Substitutions in a nanobody against L-rhamnose mutarotase

The binder covers a mostly helical surface of L-rhamnose mutarotase, an enzyme from Pseudomonadota. A loop tryptophan and several nonpolar helix residues form a hydrophobic patch there, bordered by arginines and acidic side chains. All structures and binding effects described here are computational predictions, and none is an experimental result.

The target sequence is: MPRRYYALDLRDDDAAIAEYERLHQPGNVWPEIAATIHASGIEEMEIFRTGNRLVMVVQVPDDYDVPIKRQVDDPMTHAWEALMDRYQQRLPWAETGQKWVPMARIFSLAETLSAGLSGKKT

The starting design, a 112-residue nanobody, is: EVQLVESGGGLVQAGGSLRLSCVASGITVSDHALAWYRQPPGNERDWVATIVDEKTFYADSVKGRFTVSRDNAKNTLYLQMNSLEPEDTATYYCWDMTRNIWGQGTLVTVSS

Modelled complex:
Amino acid sequence: MPRRYYALDLRDDDAAIAEYERLHQPGNVWPEIAATIHASGIEEMEIFRTGNRLVMVVQVPDDYDVPIKRQVDDPMTHAWEALMDRYQQRLPWAETGQKWVPMARIFSLAETLSAGLSGKKT
Amino acid sequence: EVQLVESGGGLVQAGGSLRLSCVASGITVSDHALAWYRQPPGNERDWVATIVDEKTFYADSVKGRFTVSRDNAKNTLYLQMNSLEPEDTATYYCWDMTRNIWGQGTLVTVSS
Repeated sequence: MPRRYYALDLRDDDAAIAEYERLHQPGNVWPEIAATIHASGIEEMEIFRTGNRLVMVVQVPDDYDVPIKRQVDDPMTHAWEALMDRYQQRLPWAETGQKWVPMARIFSLAETLSAGLSGKKT
Repeated sequence: EVQLVESGGGLVQAGGSLRLSCVASGITVSDHALAWYRQPPGNERDWVATIVDEKTFYADSVKGRFTVSRDNAKNTLYLQMNSLEPEDTATYYCWDMTRNIWGQGTLVTVSS
């Protein structure tokens, strides 16, 4: 079950950060948003924060080849995104129209160990 | 304490118009995401419209007929409903989407 990783910032403002977190607690996130994410085939979605930096981790099925952007093309999702705009800050390298920026994996311990072990054992 | 009070519901003939009001206290309406929902008799609540800042969003079933707006001086959210149909019969609720606070609802009945 592959995972996809995305980055985004919040405005560097303690009140904005606190409100963003509150809006993502159970009972505060709009039920229609959670239902749309679930119906799109996403198995899990988590958001982590350090300072004003966010990391979103999305777990999808192995054969999931549709863009996540597809589930955001309805009026309720657009309304949620408009509310989120109050608290979010685009990354400097985000492309036009891009909020969450995909992250590339730059290190894997398992791949490193496998390559070293294979090379040594001939 | 946050309170939302809807008013302006009533009986109206099909093709008619009605304006609903939601008076807020304990918040500033311009700072929040606010919505109208409706609950037809015997059914679940359905989303109608949302306003966030200067942006408005509508369910497909009401787009072009309903307009959500606010009056910041009166701290009031409005729903202007035009070209009403019997299917629009419902209890209409104001929802503060930012604080997760609901009003008590106002009944709209559209007769044919």

Residues are numbered sequentially along each chain, without an antibody numbering scheme. Each variant is made from the template, the best design so far, and is compared with it.

1. A33K appears highly detrimental to binding. The binder's Ala33, in CDR1, rests against the target's Trp30 and Leu83, whereas the lysine variant cannot be placed reliably on the target. A long, charged side chain probably finds neither room nor a suitable partner against these hydrophobic residues.

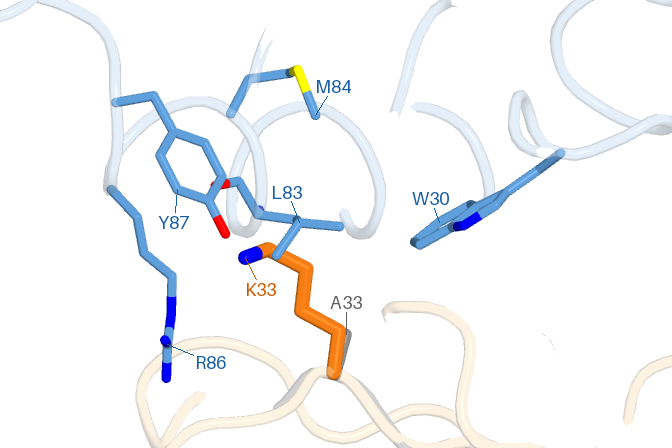
A33K laid onto the earlier design's pose near target Trp30, Leu83 and Arg86, with the old side chain gray, the new one orange and target residues blue. These views use one predicted model apiece and draw its polar contacts as dashes; only those that persist from model to model count as bonds in the text.

2. A33F+D53L is likely a major setback for binding. It puts a bulky ring where the binder's Ala33 meets target Trp30 and Leu83, and removes the CDR2 aspartate that forms a salt bridge with target Arg86. No dependable complex emerges. Crowding and the lost charge pair are both plausible causes.

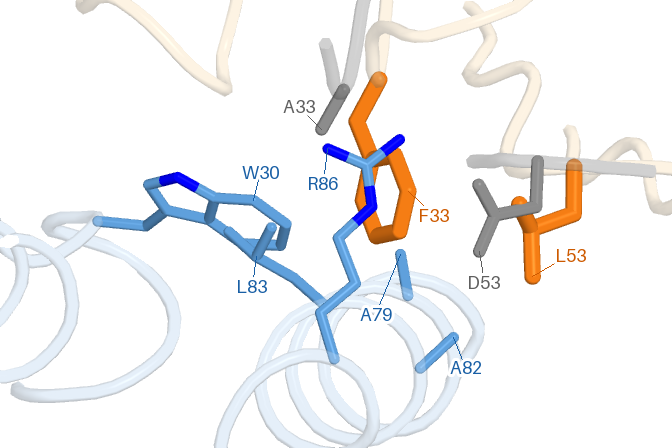
A33F+D53L with target Trp30, Leu83 and Arg86.

3. With D53L in place, the binder is predicted to fall far short of the template, and its position on the target becomes uncertain. Leucine is about the size of aspartate but cannot pair with target Arg86, which suggests that the negative charge matters. This substitution alone could account for the previous result.

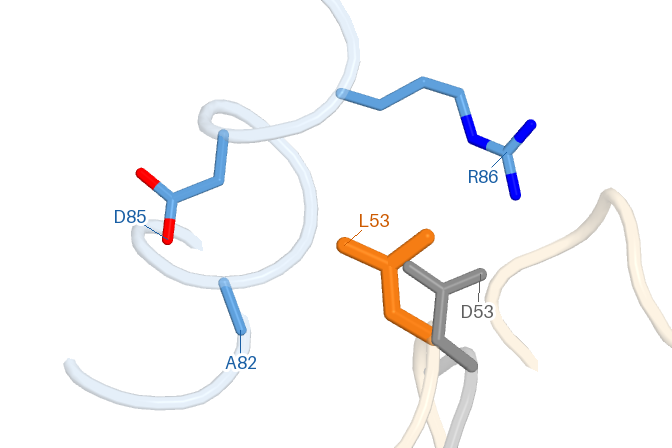
D53L beside target Ala82, Asp85 and Arg86.

4. As far as predicted binding goes, F57N+R99L is detrimental. The binder's Phe57, in CDR2, lies across target His78, Ala79 and Ala82, while its Arg99, in CDR3, forms a salt bridge with target Glu19 and sits against the like-charged Arg22. The variant gives up both a broad nonpolar face and a charge pair, and has no well-defined binding mode. Either loss could be responsible.

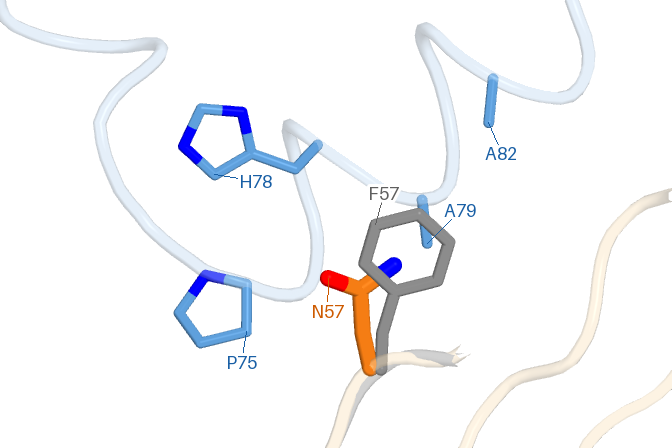
F57N laid onto the earlier design's pose, with target His78, Ala79 and Ala82.

5. For the S30D+T50W variant, the predicted affinity declines sharply. The binder's Ser30, in CDR1, hydrogen-bonds to target Arg86 through its backbone, and its Thr50, in CDR2, touches target Ala79. The new contacts cannot be read with confidence. A backbone bond need not depend on the side chain, so overcrowding by tryptophan is the more obvious suspect, though it is not tested alone.

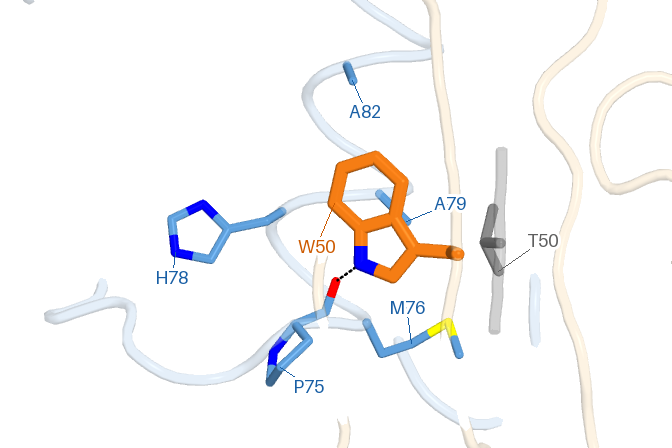
T50W near target Met76, Ala79 and Ala82.

6. The A33T+F57L variant shows much poorer computed binding and no trustworthy placement. Threonine adds a branch and a hydroxyl where the binder's Ala33 meets target Trp30 and Leu83. Leucine stays hydrophobic but lacks the flat ring that covers target His78, Ala79 and Ala82. Shape may matter at either site.

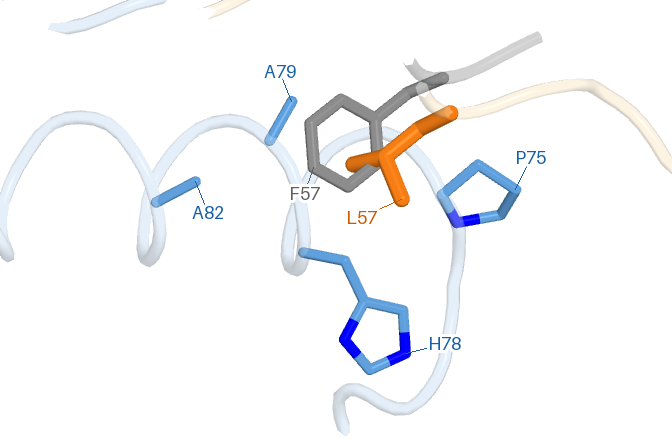
F57L with target His78, Ala79 and Ala82.

7. D53L+F57W appears strongly detrimental to binding. The salt bridge to target Arg86 is removed, the ring facing target His78, Ala79 and Ala82 is enlarged, and the modelled complex becomes unreliable. Because D53L is so damaging by itself, this variant says little about the tryptophan.

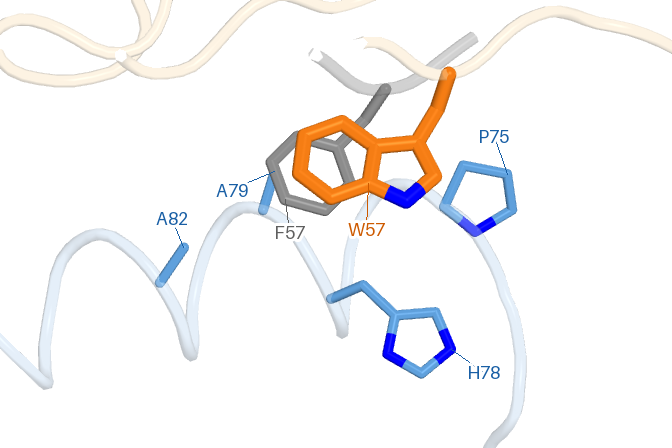
F57W with target Pro75, His78, Ala79 and Ala82.

8. T98E is likely an improvement in binding. The binder's Thr98, in CDR3, contributes only a backbone hydrogen bond to target Arg22. Glutamate keeps that bond, lies against target Leu83, forms a salt bridge with Arg86 and hydrogen-bonds to Tyr87. Its methylenes suit the leucine and its carboxylate the polar groups beyond, gains that seem to outweigh a lost backbone bond between binder Met97 and target Trp30. This variant becomes the template.

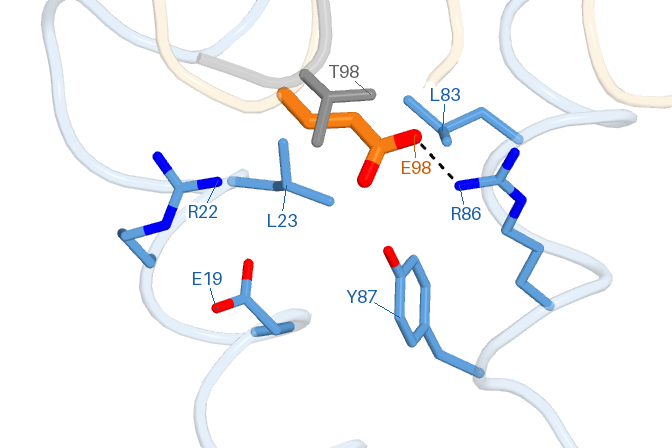
T98E among target Arg22, Leu83, Arg86 and Tyr87.

9. With F57L+N100G in place, the binder is expected to underperform the new template badly, and no clear binding mode is found. The binder's Asn100, in CDR3, only grazes target Gly27 and Asn28 in this template. That points toward losing the ring over target His78, Ala79 and Ala82 as the cause, although glycine could also loosen the loop.

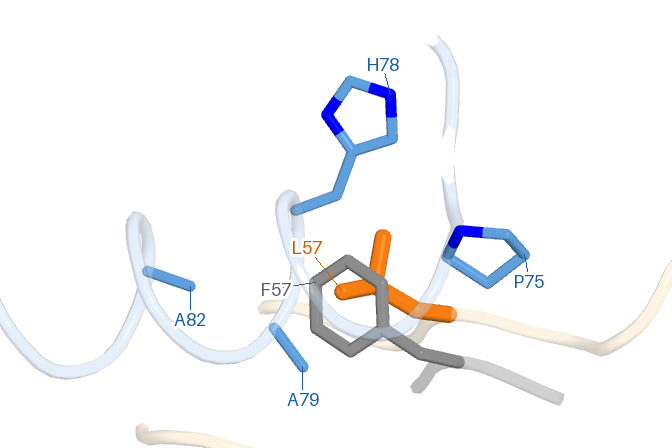
F57L facing target Pro75, His78, Ala79 and Ala82.

10. As far as modelled binding goes, V52T is very detrimental. The binder's Val52, in CDR2, nestles against target Ala82 and Leu83, while the threonine variant has no settled position. Threonine has nearly the same shape but swaps a methyl for a hydroxyl. The likely cost is stripping water from that polar group against a nonpolar surface.

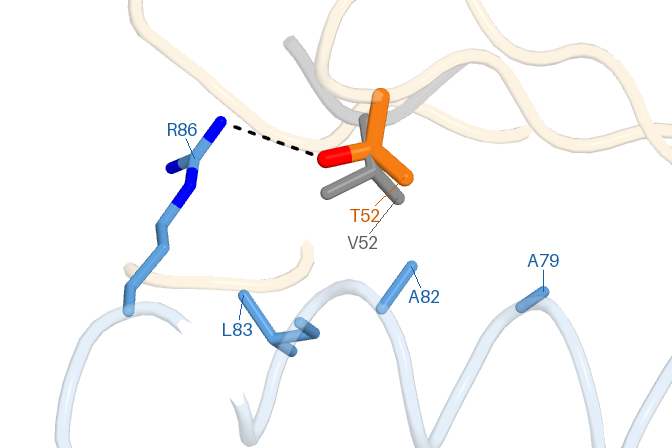
V52T beside target Ala79, Ala82 and Leu83.

11. For the M97V variant, the computed affinity drops steeply, leaving the arrangement of the complex in doubt. The binder's Met97, in CDR3, lies against target Trp30. A flexible methionine can spread along an aromatic ring, whereas the shorter, branched valine may fail to reach it or may distort the loop.

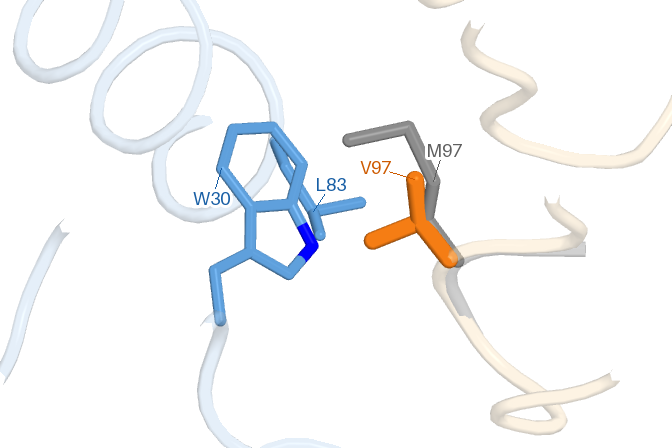
M97V with target Trp30 and Leu83.

12. The A33S+Y58F variant shows poorer predicted binding. The binder's Ala33 sits against target Leu83, but serine only brushes Leu83 and Arg86. Binder position 58, in CDR2, skims target Pro75 as either tyrosine or phenylalanine. The visible change is thus at position 33, where a hydroxyl may suit leucine poorly, but an effect of Y58F cannot be excluded.

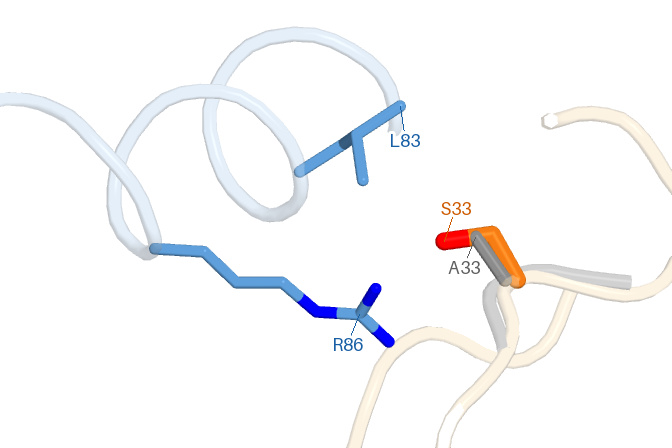
A33S near target Leu83 and Arg86.

13. D31E+D53E appears beneficial to binding. Both substitutions lengthen an acidic side chain by one methylene. The binder's Glu53 keeps the salt bridge with target Arg86, while position 31, in CDR1, goes from a backbone hydrogen bond with that arginine to a glancing contact. Elsewhere, binder Met97 regains its backbone bond to target Trp30 and touches Met76. The local contacts do not explain the gain, which may reflect a small resettling of the interface. Both substitutions join the template.

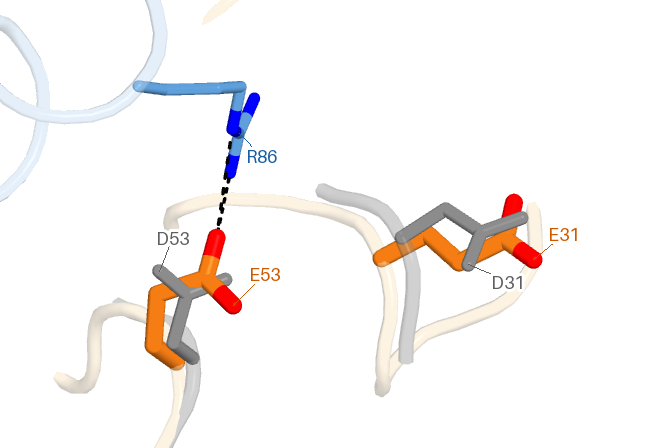
D31E+D53E around target Arg86.

14. F57H+E98D is likely a severe setback for binding, with no credible model of the complex. Histidine offers target His78, Ala79 and Ala82 a smaller, more polar ring. Aspartate shortens the binder's Glu98, which runs past target Leu83 to Arg86 while lying near the like-charged Glu19. Either substitution could weaken nonpolar packing.

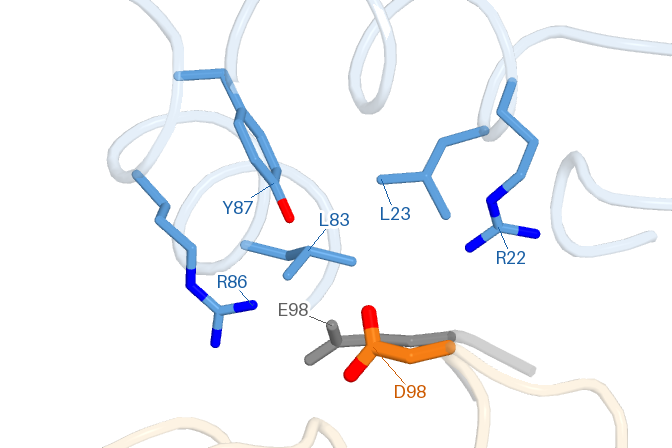
E98D laid onto the earlier design's pose, with target Arg22, Leu83, Arg86 and Tyr87.

15. With F57N+E98G in place, the binder is predicted to trail the template by a wide margin, and its placement is doubtful. Asparagine removes the ring over target His78, Ala79 and Ala82, and glycine leaves no side chain to meet Leu83 or Arg86. The two losses cannot be weighed separately.

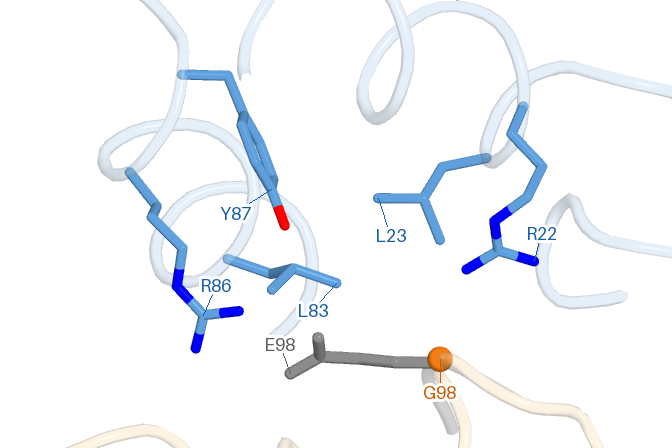
E98G laid onto the earlier design's pose, with target Arg22, Leu83, Arg86 and Tyr87.

16. As far as predicted binding goes, T50V+F57W is beneficial. The binder's Val50 keeps threonine's contact with target Ala79 and adds Met76. Its Trp57 still covers target His78, Ala79 and Ala82 and extends to Pro75, although binder Met97 no longer touches target Met76. Both substitutions put more nonpolar surface against the helix, which probably explains the gain, but neither can be credited alone. Both are carried into the template.

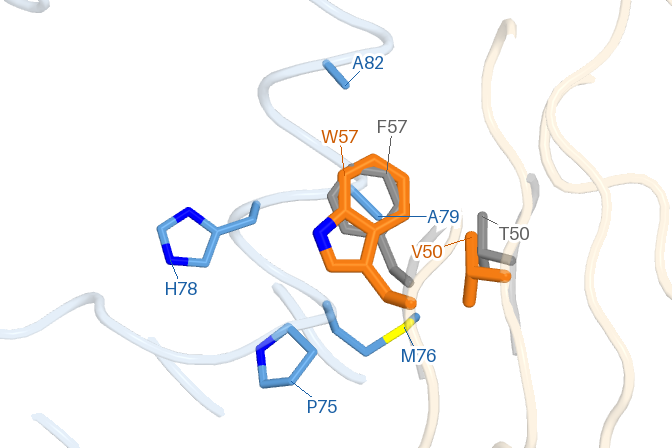
T50V+F57W against target Pro75, Met76, His78, Ala79 and Ala82.

17. For the E98D+N100L variant, the modelled affinity falls greatly. The binder's Asp98 retains the backbone bond to target Arg22 and the salt bridge with Arg86, and is still near Glu19, but it misses Leu83. Binder Leu100 touches target Asn28, giving up the hydrogen bond that Asn100 makes to the Gly27 backbone in this template. Binder Val52 also loses a contact with target Ala79. Keeping the charge pair evidently does not make up for the combined changes.

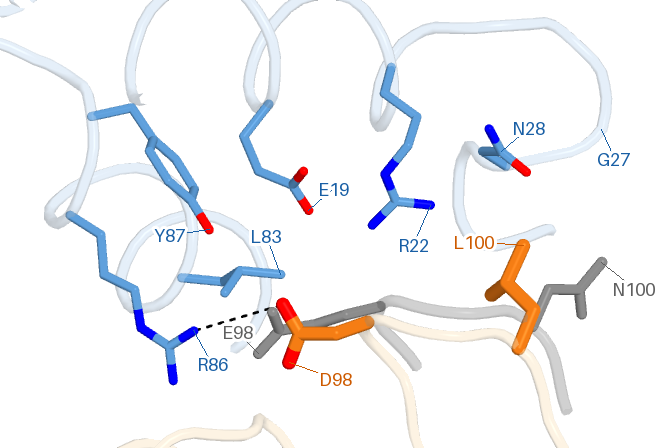
E98D+N100L with target Arg22, Gly27, Asn28, Leu83 and Arg86.

18. The V52A+E98P variant shows far poorer computed binding, and its contacts cannot be assigned reliably. Alanine trims the binder's Val52, which covers target Ala79, Ala82 and Leu83. Proline removes the carboxylate that pairs with target Arg86 and constrains the CDR3 backbone where it bonds to target Arg22. Both plausibly contribute.

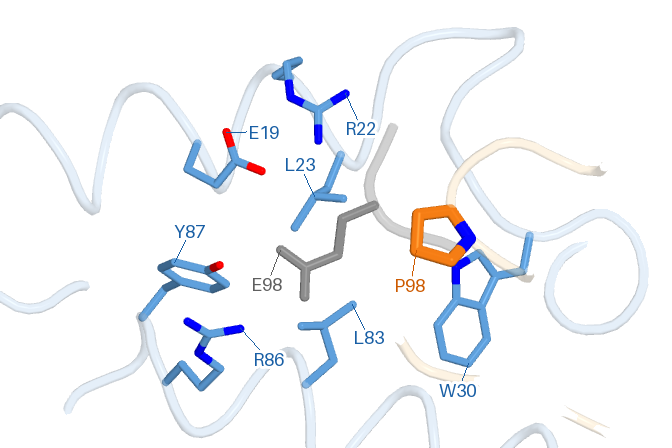
E98P with target Arg22, Leu83 and Arg86.

The best design overall is variant 16, which carries D31E+T50V+D53E+F57W+T98E. It has a confidently modelled interface and is predicted to bind far better than the starting design.

Its sequence is: EVQLVESGGGLVQAGGSLRLSCVASGITVSEHALAWYRQPPGNERDWVAVIVEEKTWYADSVKGRFTVSRDNAKNTLYLQMNSLEPEDTATYYCWDMERNIWGQGTLVTVSS

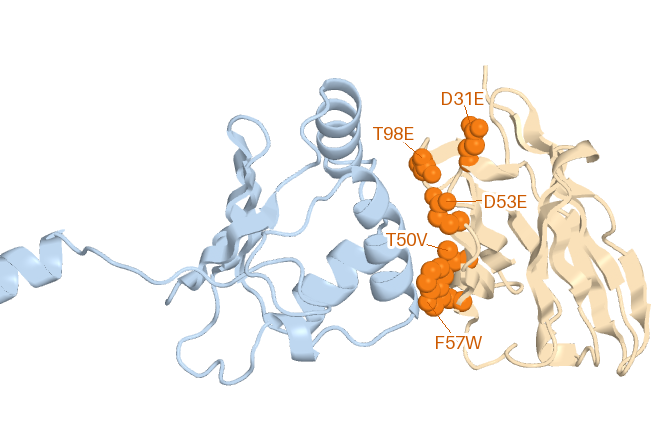
The final complex, with the target pale blue, the binder pale orange and side chains that differ from the start as orange spheres.

The predictions favor a closely fitted nonpolar center. The target's helical face from Pro75 to Leu83 suits alanine at binder position 33, valines at 50 and 52, and a large aromatic ring at 57. Target Trp30 is met by binder Trp95 and Met97. The binder's framework residues Trp47, against target Pro75 and Met76, and Tyr37, hydrogen-bonded to target Glu32, also contribute contacts, though they and Trp95 are never varied.

At the rim, the predictions favor acidic side chains around target Arg86. Binder Glu53 and Glu98 both form salt bridges with it, Glu98 being long enough to touch target Leu83 too, and Glu31 bonds to the arginine through its backbone in the final model. Binder Arg99 pairs with target Glu19, and binder Asn100 bonds to the backbone of target Gly27.

The clearest things to avoid, each predicted from a single substitution, are lysine at binder position 33, a hydroxyl at 52, loss of the charge at 53 and a short, branched residue at 97. Combined substitutions give weaker warnings against other replacements at 33, great bulk at 50, smaller or more polar residues at 57, and shortening Glu98.